# A minibinder against a MarR family regulator

The surface the binder covered was built from target helices and a loop, with a hydrophobic patch in the middle, acidic residues to one side and a helix near the C-terminus to another. It belonged to a MarR family winged helix-turn-helix transcriptional regulator from Actinomycetes.

Target sequence: MSRPGAPPAGTSGGEPPDRTPVARFEAGVSALVRWSESNHIRLAVARRSGCDLASSELRLLEHFDLVAPMRVSDVAECLHVDVSTVSIQLRRLRQERLVEGLPDGSDGRVTLVSITAEGRVVMARVRAARRELLGEVFAQLPAAELEQAARVLLLVQQHMLGDARRTGG

Starting binder, 71 residues: MTEEQKAEVKRLAEELKRLYRKMRASGGKDKDRYRKQANKVWIQVFAVFQEAQAAGDDVSDYADGVKAVIE

Structure prediction before any mutation:
Amino acid sequence: MSRPGAPPAGTSGGEPPDRTPVARFEAGVSALVRWSESNHIRLAVARRSGCDLASSELRLLEHFDLVAPMRVSDVAECLHVDVSTVSIQLRRLRQERLVEGLPDGSDGRVTLVSITAEGRVVMARVRAARRELLGEVFAQLPAAELEQAARVLLLVQQHMLGDARRTGG
Amino acid sequence: MTEEQKAEVKRLAEELKRLYRKMRASGGKDKDRYRKQANKVWIQVFAVFQEAQAAGDDVSDYADGVKAVIE
């Protein structure tokens, strides 16, 4: 029935180790993110793909690979990043001709960003390079275990999108 | 892509088509509201495609198909 009001006194000064499956999963995801964004891995992907874009630039290119041309401001909102940050990331993509500007027919001042044919080729090469690298990393892991891990990770993504719909409404 | 994923993408594409029609027919706050709703639907489309790519599927034709629906 009743719940303790405030967290224990040690909350700000030190919590006991949390070895529950959720805590271990969080730690693993955090480590994976750090690994995937490391210079070592970025360079390994670059060598295999011929593409040496930063992780943030690749996420942006992937966005345009899968979704319609969008205003810079809408992309920033979708990705939860400042417009100025998106604009800076787009500079490199435009210089490499991986994206291009299209007019928004309803507003002549507004430019939509769209992926180019070369941008799609680059994304395909990056995906292939990532899969080769991960295939080497997980060469000894049974395929069924890898499949289950992939499903768990995608479940997290689906939940995040569900939350965004509820909070953004 | 699995049959469930194909059905979900088809449903989302129809919703995008509806929202883009309303957006083009609207002005002011209503147009902005429909654009924001469409952005949320695009996030769902993106998630389905990422799931399919994780399963080893090529989603290029489906992604092109969804983009074409809003033209």
């Amino acid at each position: 029935m009743s719940r303790p009001g405030a967290p224990p006194a040690g909350t700000s000064g030190g919590e006991p180790p949390d070895r529950t499956p959720v805590a271990r999963f969080e730690a693993g995801v955090s480590a994976l993110v750090r690994w995937s964004e490391s210079n070592h891995i970025r360079l390994a992907v670059a060598r295999r793909s011929g593409c040496d874009l930063a992780s943030s630039e690749l996420r942006l290119l992937e966005h345009f690979d899968l979704v319609a041309p969008m205003r810079v401001s809408d992309v920033a909102e979708c990705l939860h990043v400042d417009v100025s940050t998106v604009s800076i990331q787009l500079r490199r993509l435009r210089q490499e001709r991986l994206v291009e500007g299209l007019p928004d027919g309803s507003d002549g001042r507004v430019t939509l960003v769209s992926i180019t044919a070369e941008g799609r080729v680059v994304m395909a090469r990056v995906r292939a390079a990532r899969r080769e690298l991960l295939g080497e990393v997980f060469a000894q892991l049974p395929a069924a275990e890898l499949e289950q891990a992939a499903r768990v990770l995608l479940l997290v993504q689906q939940h995040m999108l569900g939350d965004a719909r509820r909070t953004g409404g | 892509m699995t049959e469930e994923q194909k059905a979900e993408v088809k449903r989302l594409a129809e919703e995008l088509k509806r929202l883009y029609r309303k957006m083009r027919a609207s002005g002011g706050k209503d147009k902005d509201r429909y654009r924001k709703q469409a952005n949320k639907v695009w996030i769902q489309v993106f998630a389905v495609f990422q799931e399919a790519q994780a399963a080893g599927d090529d989603v290029s034709d489906y992604a092109d198909g969804v983009k074409a629906v809003i033209e």

The binder's second helix supplied most of the interface. It crossed the target's hydrophobic Leu66, Val67 and Ala68, faced the acidic Asp74 and Glu77, and met the C-terminal helix around Gln157 and Leu161. The binder's third helix also lay against the hydrophobic patch.

All structures and changes in binding described here were computed, and none was measured. Each mutant was made from the baseline, meaning the best design up to that point, and every mutation was in the binder.

## The hydrophobic patch and its borders

Introduced together into the starting design, Ile43Met and Glu51Ala produced a predicted gain in binding. Ile43 had only grazed target Cys78, whereas methionine settled against it. Glu51 had leaned on target Leu154 and hydrogen-bonded to Gln158, and alanine sat against Gln157 instead. The flexible methionine may have fitted the surface better, but the two contributions could not be separated. Both mutations were carried forward.

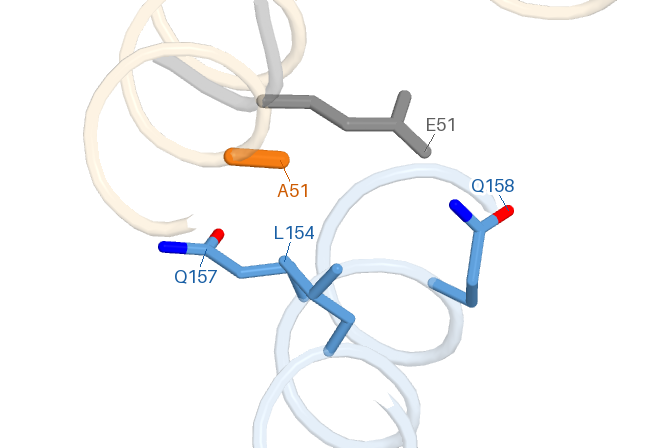
Glu51Ala, with the old side chain in gray, the new one in orange and target Leu154, Gln157 and Gln158 in blue. In every panel, a dashed line is a polar contact in that particular model; the text goes by what most predictions agree on, which may be fewer bonds.

For Lys67Ala, predicted affinity was severely compromised. On the binder's third helix, Lys67 had hydrogen-bonded to the backbone of target Phe64 and Asp65 while lying across Leu66 and Val67. The alanine mutant could not be placed reliably on the target and was dropped. Lysine offers both a donor for backbone carbonyls and a greasy stem, and this design probably had nothing else to do that job.

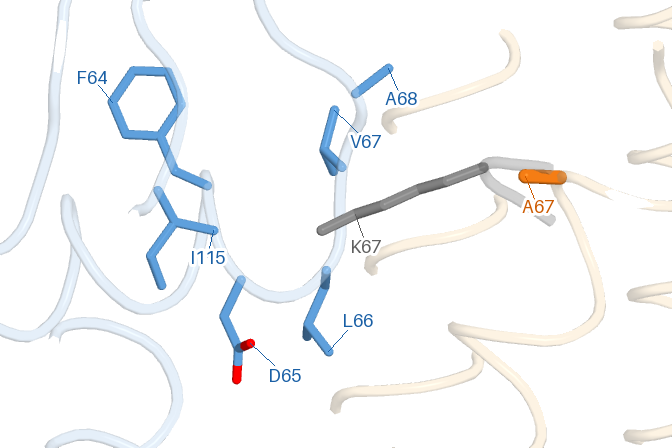
Lys67Ala beside target Phe64, Asp65, Leu66 and Val67.

With Gln53Ala, binding was expected to stay about level with the baseline. On the second helix, Gln53 had rested on target Arg127, while alanine just brushed Arg131. Elsewhere, binder Glu8 lost its salt bridge to target Arg165. Neither of the lost contacts seemed decisive in this setting, and the baseline kept its glutamine.

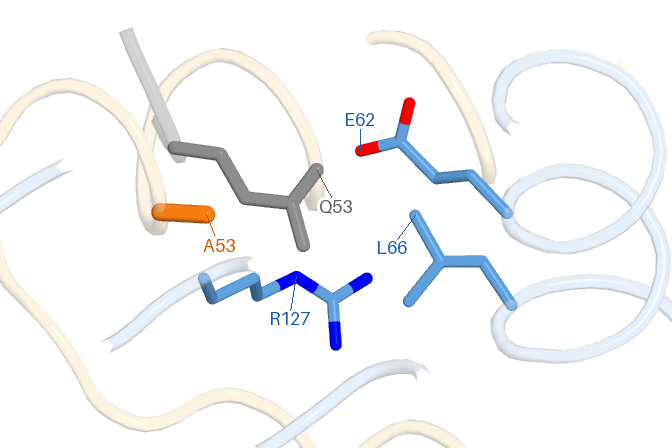
Gln53Ala with target Glu62, Leu66 and Arg127.

The mutant combining Phe46Tyr, Ala63Lys and Lys67Met was predicted to bind more strongly than the baseline. Tyr46 kept the old ring's contacts with target His63, Leu66 and Val67, though not Glu62. Where Ala63 had scarcely reached the target, Lys63 lay along Asp65, Leu66 and Val67 and hydrogen-bonded to the backbone of Phe64, Asp65 and Val67, despite the nearby positive charge of target Arg120. Met67 gave up its predecessor's backbone bonds and rested on target Ala68.

In effect, the lysine's job had moved one helical turn, which may explain why Lys67 could now be spared. Binder Met43 also gained contact with target His63, and binder Gln50 and the Gln53 backbone hydrogen-bonded to target Gln157 and Arg131, respectively. All three mutations were kept, with the credit belonging to the set.

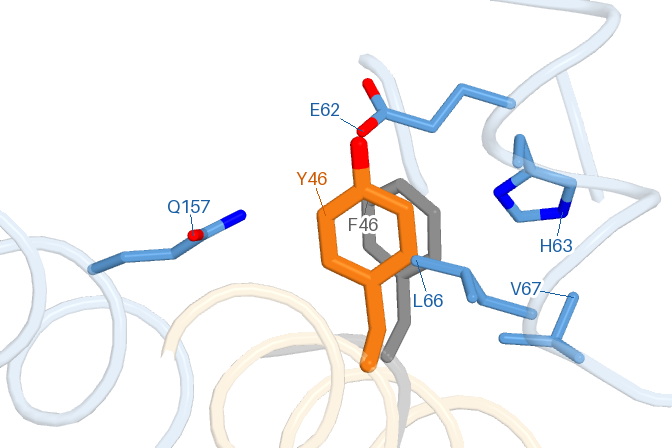
Phe46Tyr among target Glu62, His63, Leu66 and Val67.

## Along the binder's second helix

What Lys36Arg, Met43Ala and Ala51Met did together was sharply reduce predicted binding. Lys36 had formed a salt bridge with target Glu77, Met43 had covered His63 and Cys78, and Ala51 had only skimmed Leu154. No trustworthy complex emerged, so the mutant was discarded. A gap at position 43 or crowding at 51 was plausible, as was a disturbed salt bridge.

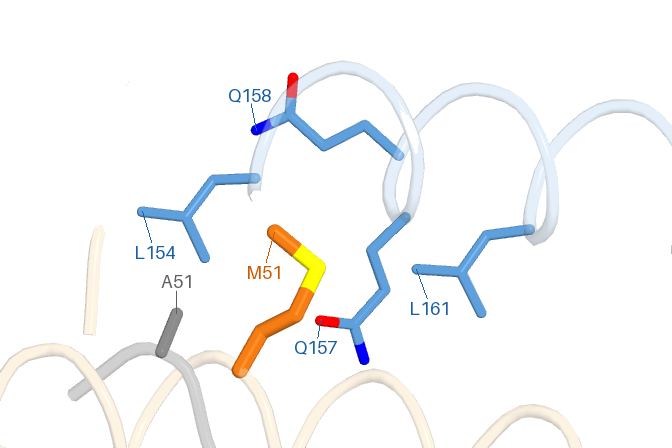
Ala51Met facing target Leu154, Gln157, Gln158 and Leu161.

Introduced into the current baseline, Gln53Ala produced a gain in computed binding and was retained. Here glutamine had hydrogen-bonded to target Arg127 and, through its backbone, to Arg131, whereas alanine simply nestled against Arg127. Binder Gln50 meanwhile left target Gln157 to bond with Glu62 and touch Leu66. The smaller side chain perhaps let the helix seat differently. Since the same mutation had been neutral earlier, its value evidently depended on the surrounding sequence.

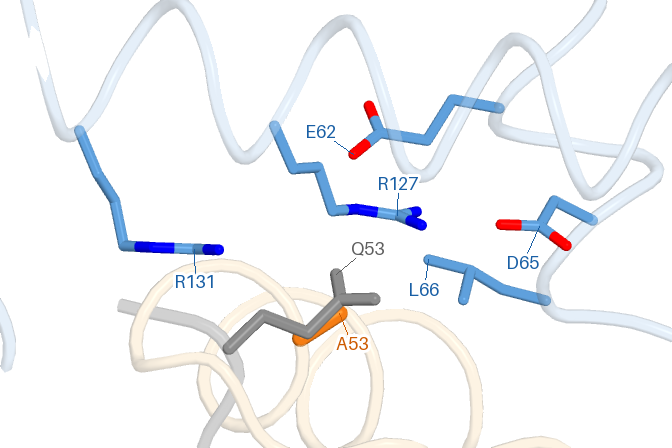
Gln53Ala with target Glu62, Leu66, Arg127 and Arg131.

For Trp42Tyr, modeled affinity was badly impaired. The tryptophan had spanned target Val67, Ala68 and Met70, and with tyrosine there was no convincing bound arrangement. A smaller ring ending in a hydroxyl probably could not cover this nonpolar stretch as the indole had, so being aromatic was not enough. Trp42 stayed.

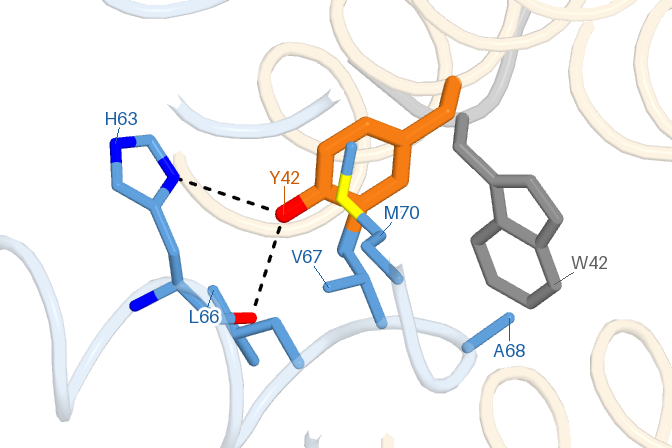
Trp42Tyr beside target Val67, Ala68 and Met70.

With Ala53Glu, binding was expected to fall far below the baseline. Alanine had sat against target Arg127, and although a carboxylate might seem a natural partner for arginine, the mutant's position on the target was uncertain. The contacts did not explain this, though a longer, charged side chain may have been costly to bury there. Alanine remained.

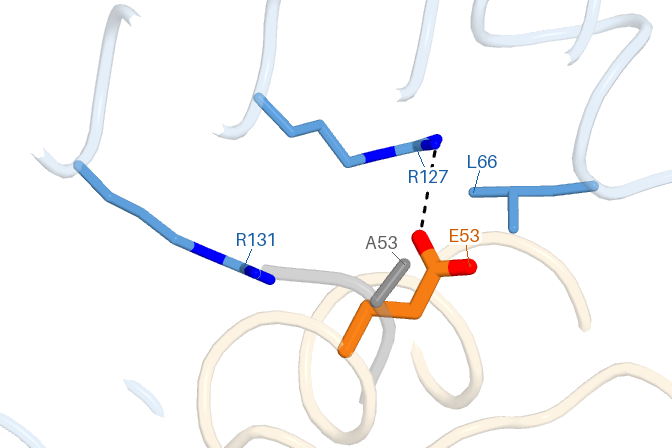
Ala53Glu near target Leu66, Arg127 and Arg131.

## The acidic edge and the wider binding face

The Asn39Asp mutant was predicted to bind far more weakly than the baseline. Asn39 had fitted against target Met70, Asp74 and Cys78, with a hydrogen bond to Asp74. Aspartate has nearly the same shape but replaces the amide donor with a negative charge, which probably repelled that target carboxylate. It yielded no dependable complex and was not kept.

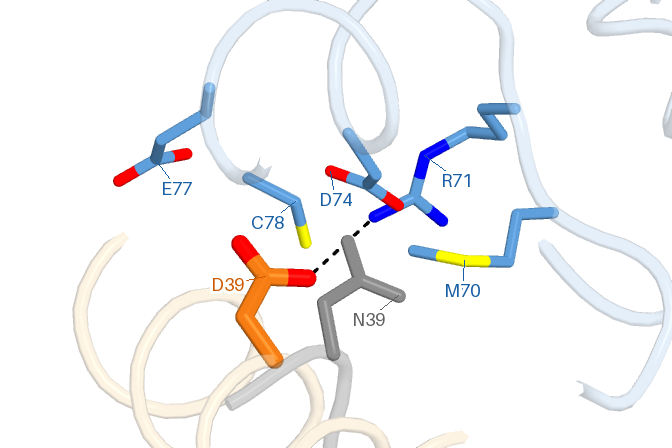
Asn39Asp among target Met70, Asp74, Glu77 and Cys78.

The joint effect of Lys31Phe, Val48Ala and Val59Arg was to cut predicted binding steeply. Lys31 and Val59 had made only glancing contact with target Ser106 and Leu66, respectively, while Val48 had pressed on Leu161. Lost packing at Leu161 or a new charge beside Leu66 could have been responsible, but without a credible bound structure the cause stayed open. The baseline was unchanged.

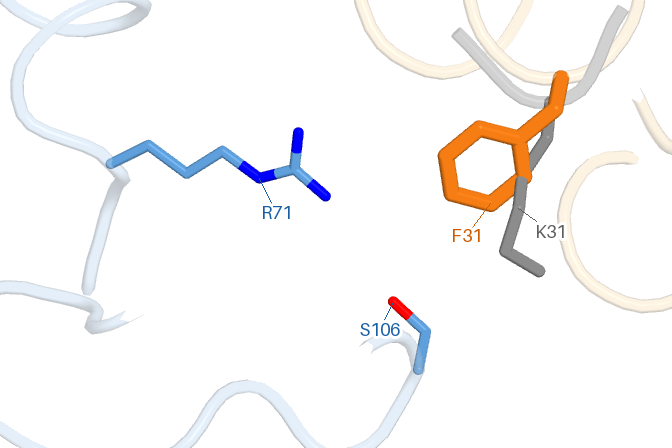
Lys31Phe with target Arg71 and Ser106.

Placed in the baseline together, Trp42Leu, Gln44Phe and Lys63Tyr produced a large predicted loss of binding. Gln44 had hardly engaged target Leu161 and Ala164, but the other mutations removed both the indole over target Val67, Ala68 and Met70 and the lysine's bonds to the target backbone. The mutant had no well-defined binding mode and was set aside. That agreed with Trp42Tyr and Lys67Ala, without singling out any one mutation.

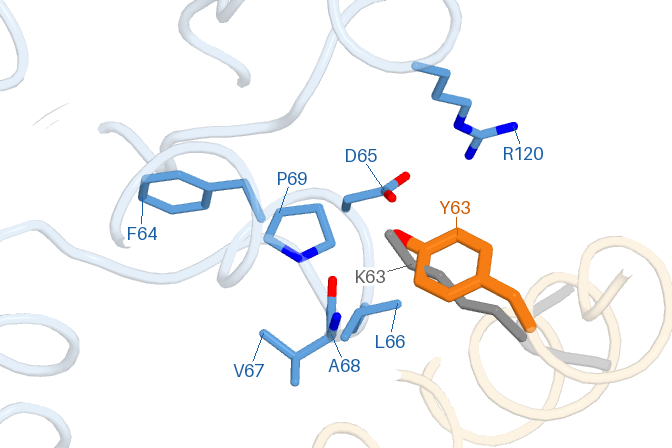
Lys63Tyr beside target Phe64, Asp65, Val67 and Arg120.

For Arg35Thr with Lys36Arg, computed affinity was heavily compromised. Arg35 had formed a salt bridge with target Asp74, despite lying against the like-charged Arg71, and Lys36 had paired with Glu77. The mutant could not be positioned with any certainty and was rejected. Short, neutral threonine cannot make a salt bridge, but Lys36Arg had now appeared in two unfavorable mutants and may have contributed as well.

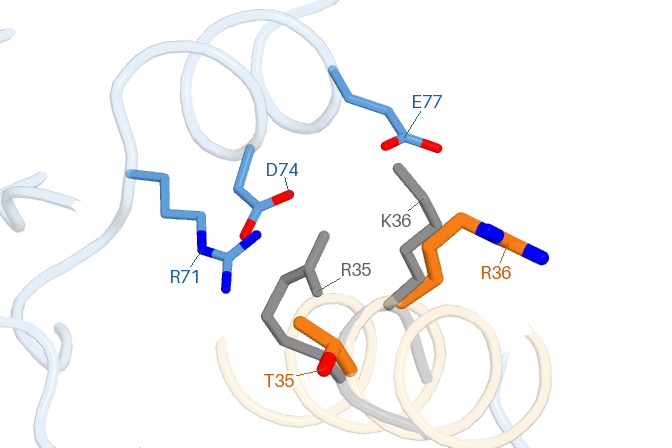
Arg35Thr and Lys36Arg opposite target Arg71, Asp74 and Glu77.

## The target's C-terminal helix and neighboring surfaces

With Ala47Trp, binding was expected to increase over the baseline. Alanine had touched target Gln157 and Leu161, with a backbone hydrogen bond to Gln157. Tryptophan preserved these contacts and reached on to target Met160. There was apparently room for a large ring, and the added hydrophobic contact seemed to outweigh the loss of the bond between binder Gln50 and target Glu62. This mutant became the baseline.

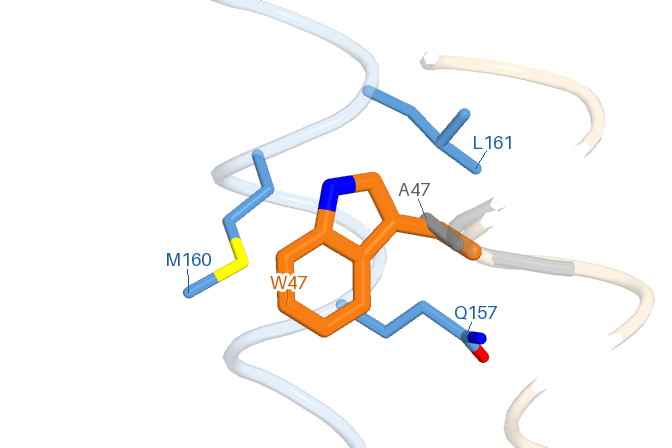
Ala47Trp alongside target Gln157, Met160 and Leu161.

The Phe49Trp mutant was modeled as binding much more weakly than the baseline. Phe49 had rested on target Leu66, and the tryptophan version found no reliable fit. Unlike position 47, this site may already have been full, with binder Gln50 and Lys63 gathered around the same leucine. Phenylalanine was retained.

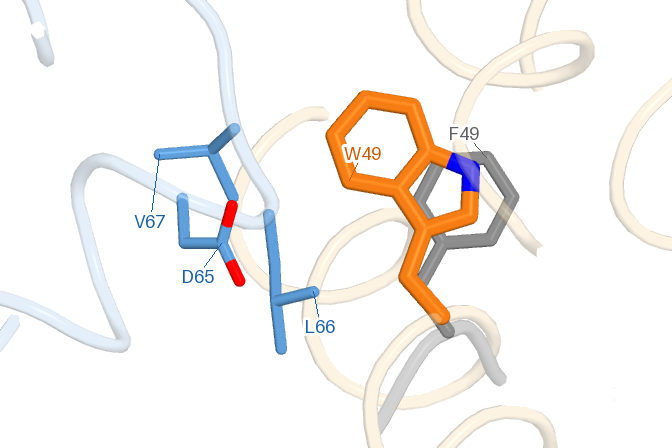
Phe49Trp near target Asp65, Leu66 and Val67.

What Met43Ala and Phe49Val did was greatly reduce expected binding. Both shortened hydrophobic side chains, one that had met target Cys78 and one that had met Leu66, and the bound arrangement became uncertain. Underpacking was the natural inference. Met43Ala had now featured in two large losses, though never alone. Neither mutation was adopted.

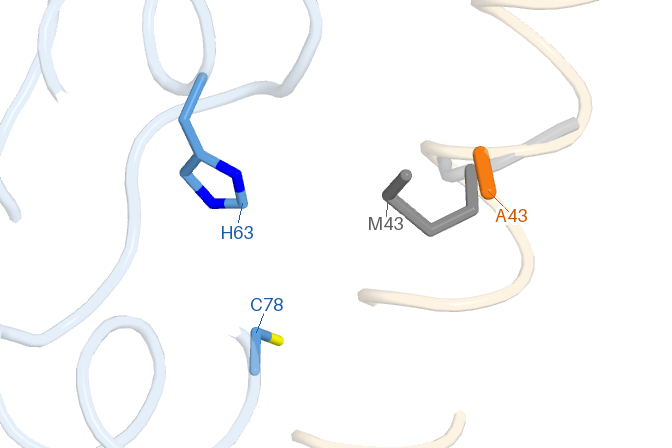
Met43Ala beside target His63 and Cys78.

Introduced into the binder's first helix, Glu8Ile produced a predicted gain in binding. Glutamate had formed a salt bridge with target Arg165, and isoleucine lay against that residue instead. Binder Arg11 was no longer close to the charge of Arg165, and now hydrogen-bonded to the backbone of target Ala164 and touched Thr167. Binder Lys36 also gained packing against target Glu77. These adjustments were perhaps worth more than a peripheral ion pair, and the mutation was carried forward.

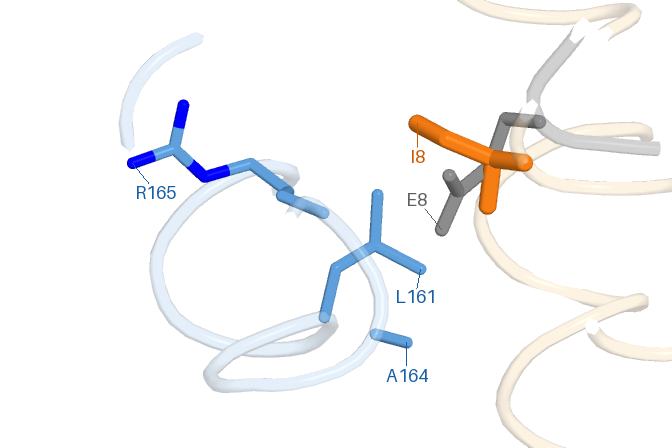
Glu8Ile with target Leu161, Ala164 and Arg165.

For Ala54Met, predicted affinity was reduced. The backbone of Ala54 had hydrogen-bonded to target Arg131, whereas methionine made no consistent contact with the target, and binder Lys36 lost its packing on Glu77. The extra bulk may have shifted the second helix without adding anything in return. Alanine stayed in place.

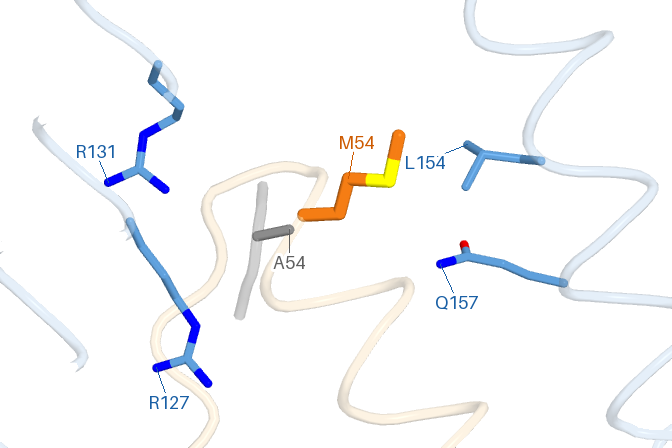
Ala54Met with target Arg127, Arg131, Leu154 and Gln157.

## The interface as a whole

The best design was the baseline established by Glu8Ile, which also carried Ile43Met, Phe46Tyr, Ala47Trp, Glu51Ala, Gln53Ala, Ala63Lys and Lys67Met. It was predicted to bind far better than the starting design, and its interface was modeled with confidence.

Final binder: MTEEQKAIVKRLAEELKRLYRKMRASGGKDKDRYRKQANKVWMQVYWVFQAAAAAGDDVSDYKDGVMAVIE

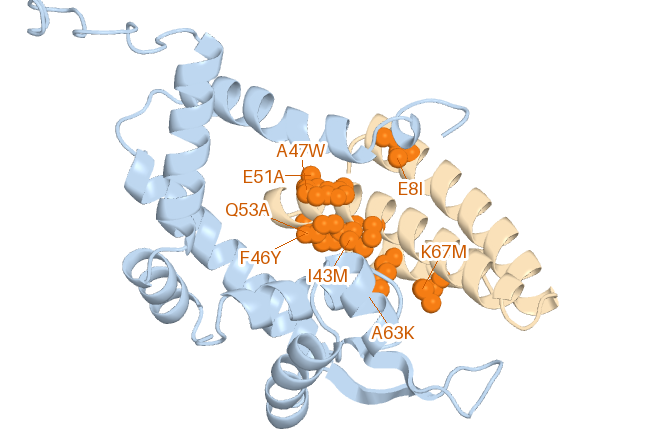
The final complex, with the target in pale blue, the binder in pale orange and side chains that differ from the start as orange spheres.

The predictions favored a hydrophobic center with carefully sized side chains: tryptophan at binder position 42 over target Val67, Ala68 and Met70, phenylalanine at 49 on Leu66, and tryptophan at 47 against Met160 and Leu161. Binder Met43, Val48, Met67 and Tyr46, which in the final model also hydrogen-bonded to target Glu62, completed this face, although none was tested alone.

Around that center, they favored a third-helix lysine, here at 63, bonding to the target backbone near Phe64 and Asp65, and a neutral amide at 39 facing target Asp74. Binder Arg35 and Lys36 suited the acidic edge, on the evidence of combined mutations only. Alanine was preferred at 53 and 54, beside target Arg127 and Arg131, and isoleucine over glutamate at 8, against Arg165.

They argued against acidic residues at binder positions 39 and 53, a smaller side chain at 42, extra bulk at 49 or 54, and removing the backbone-binding lysine without supplying another.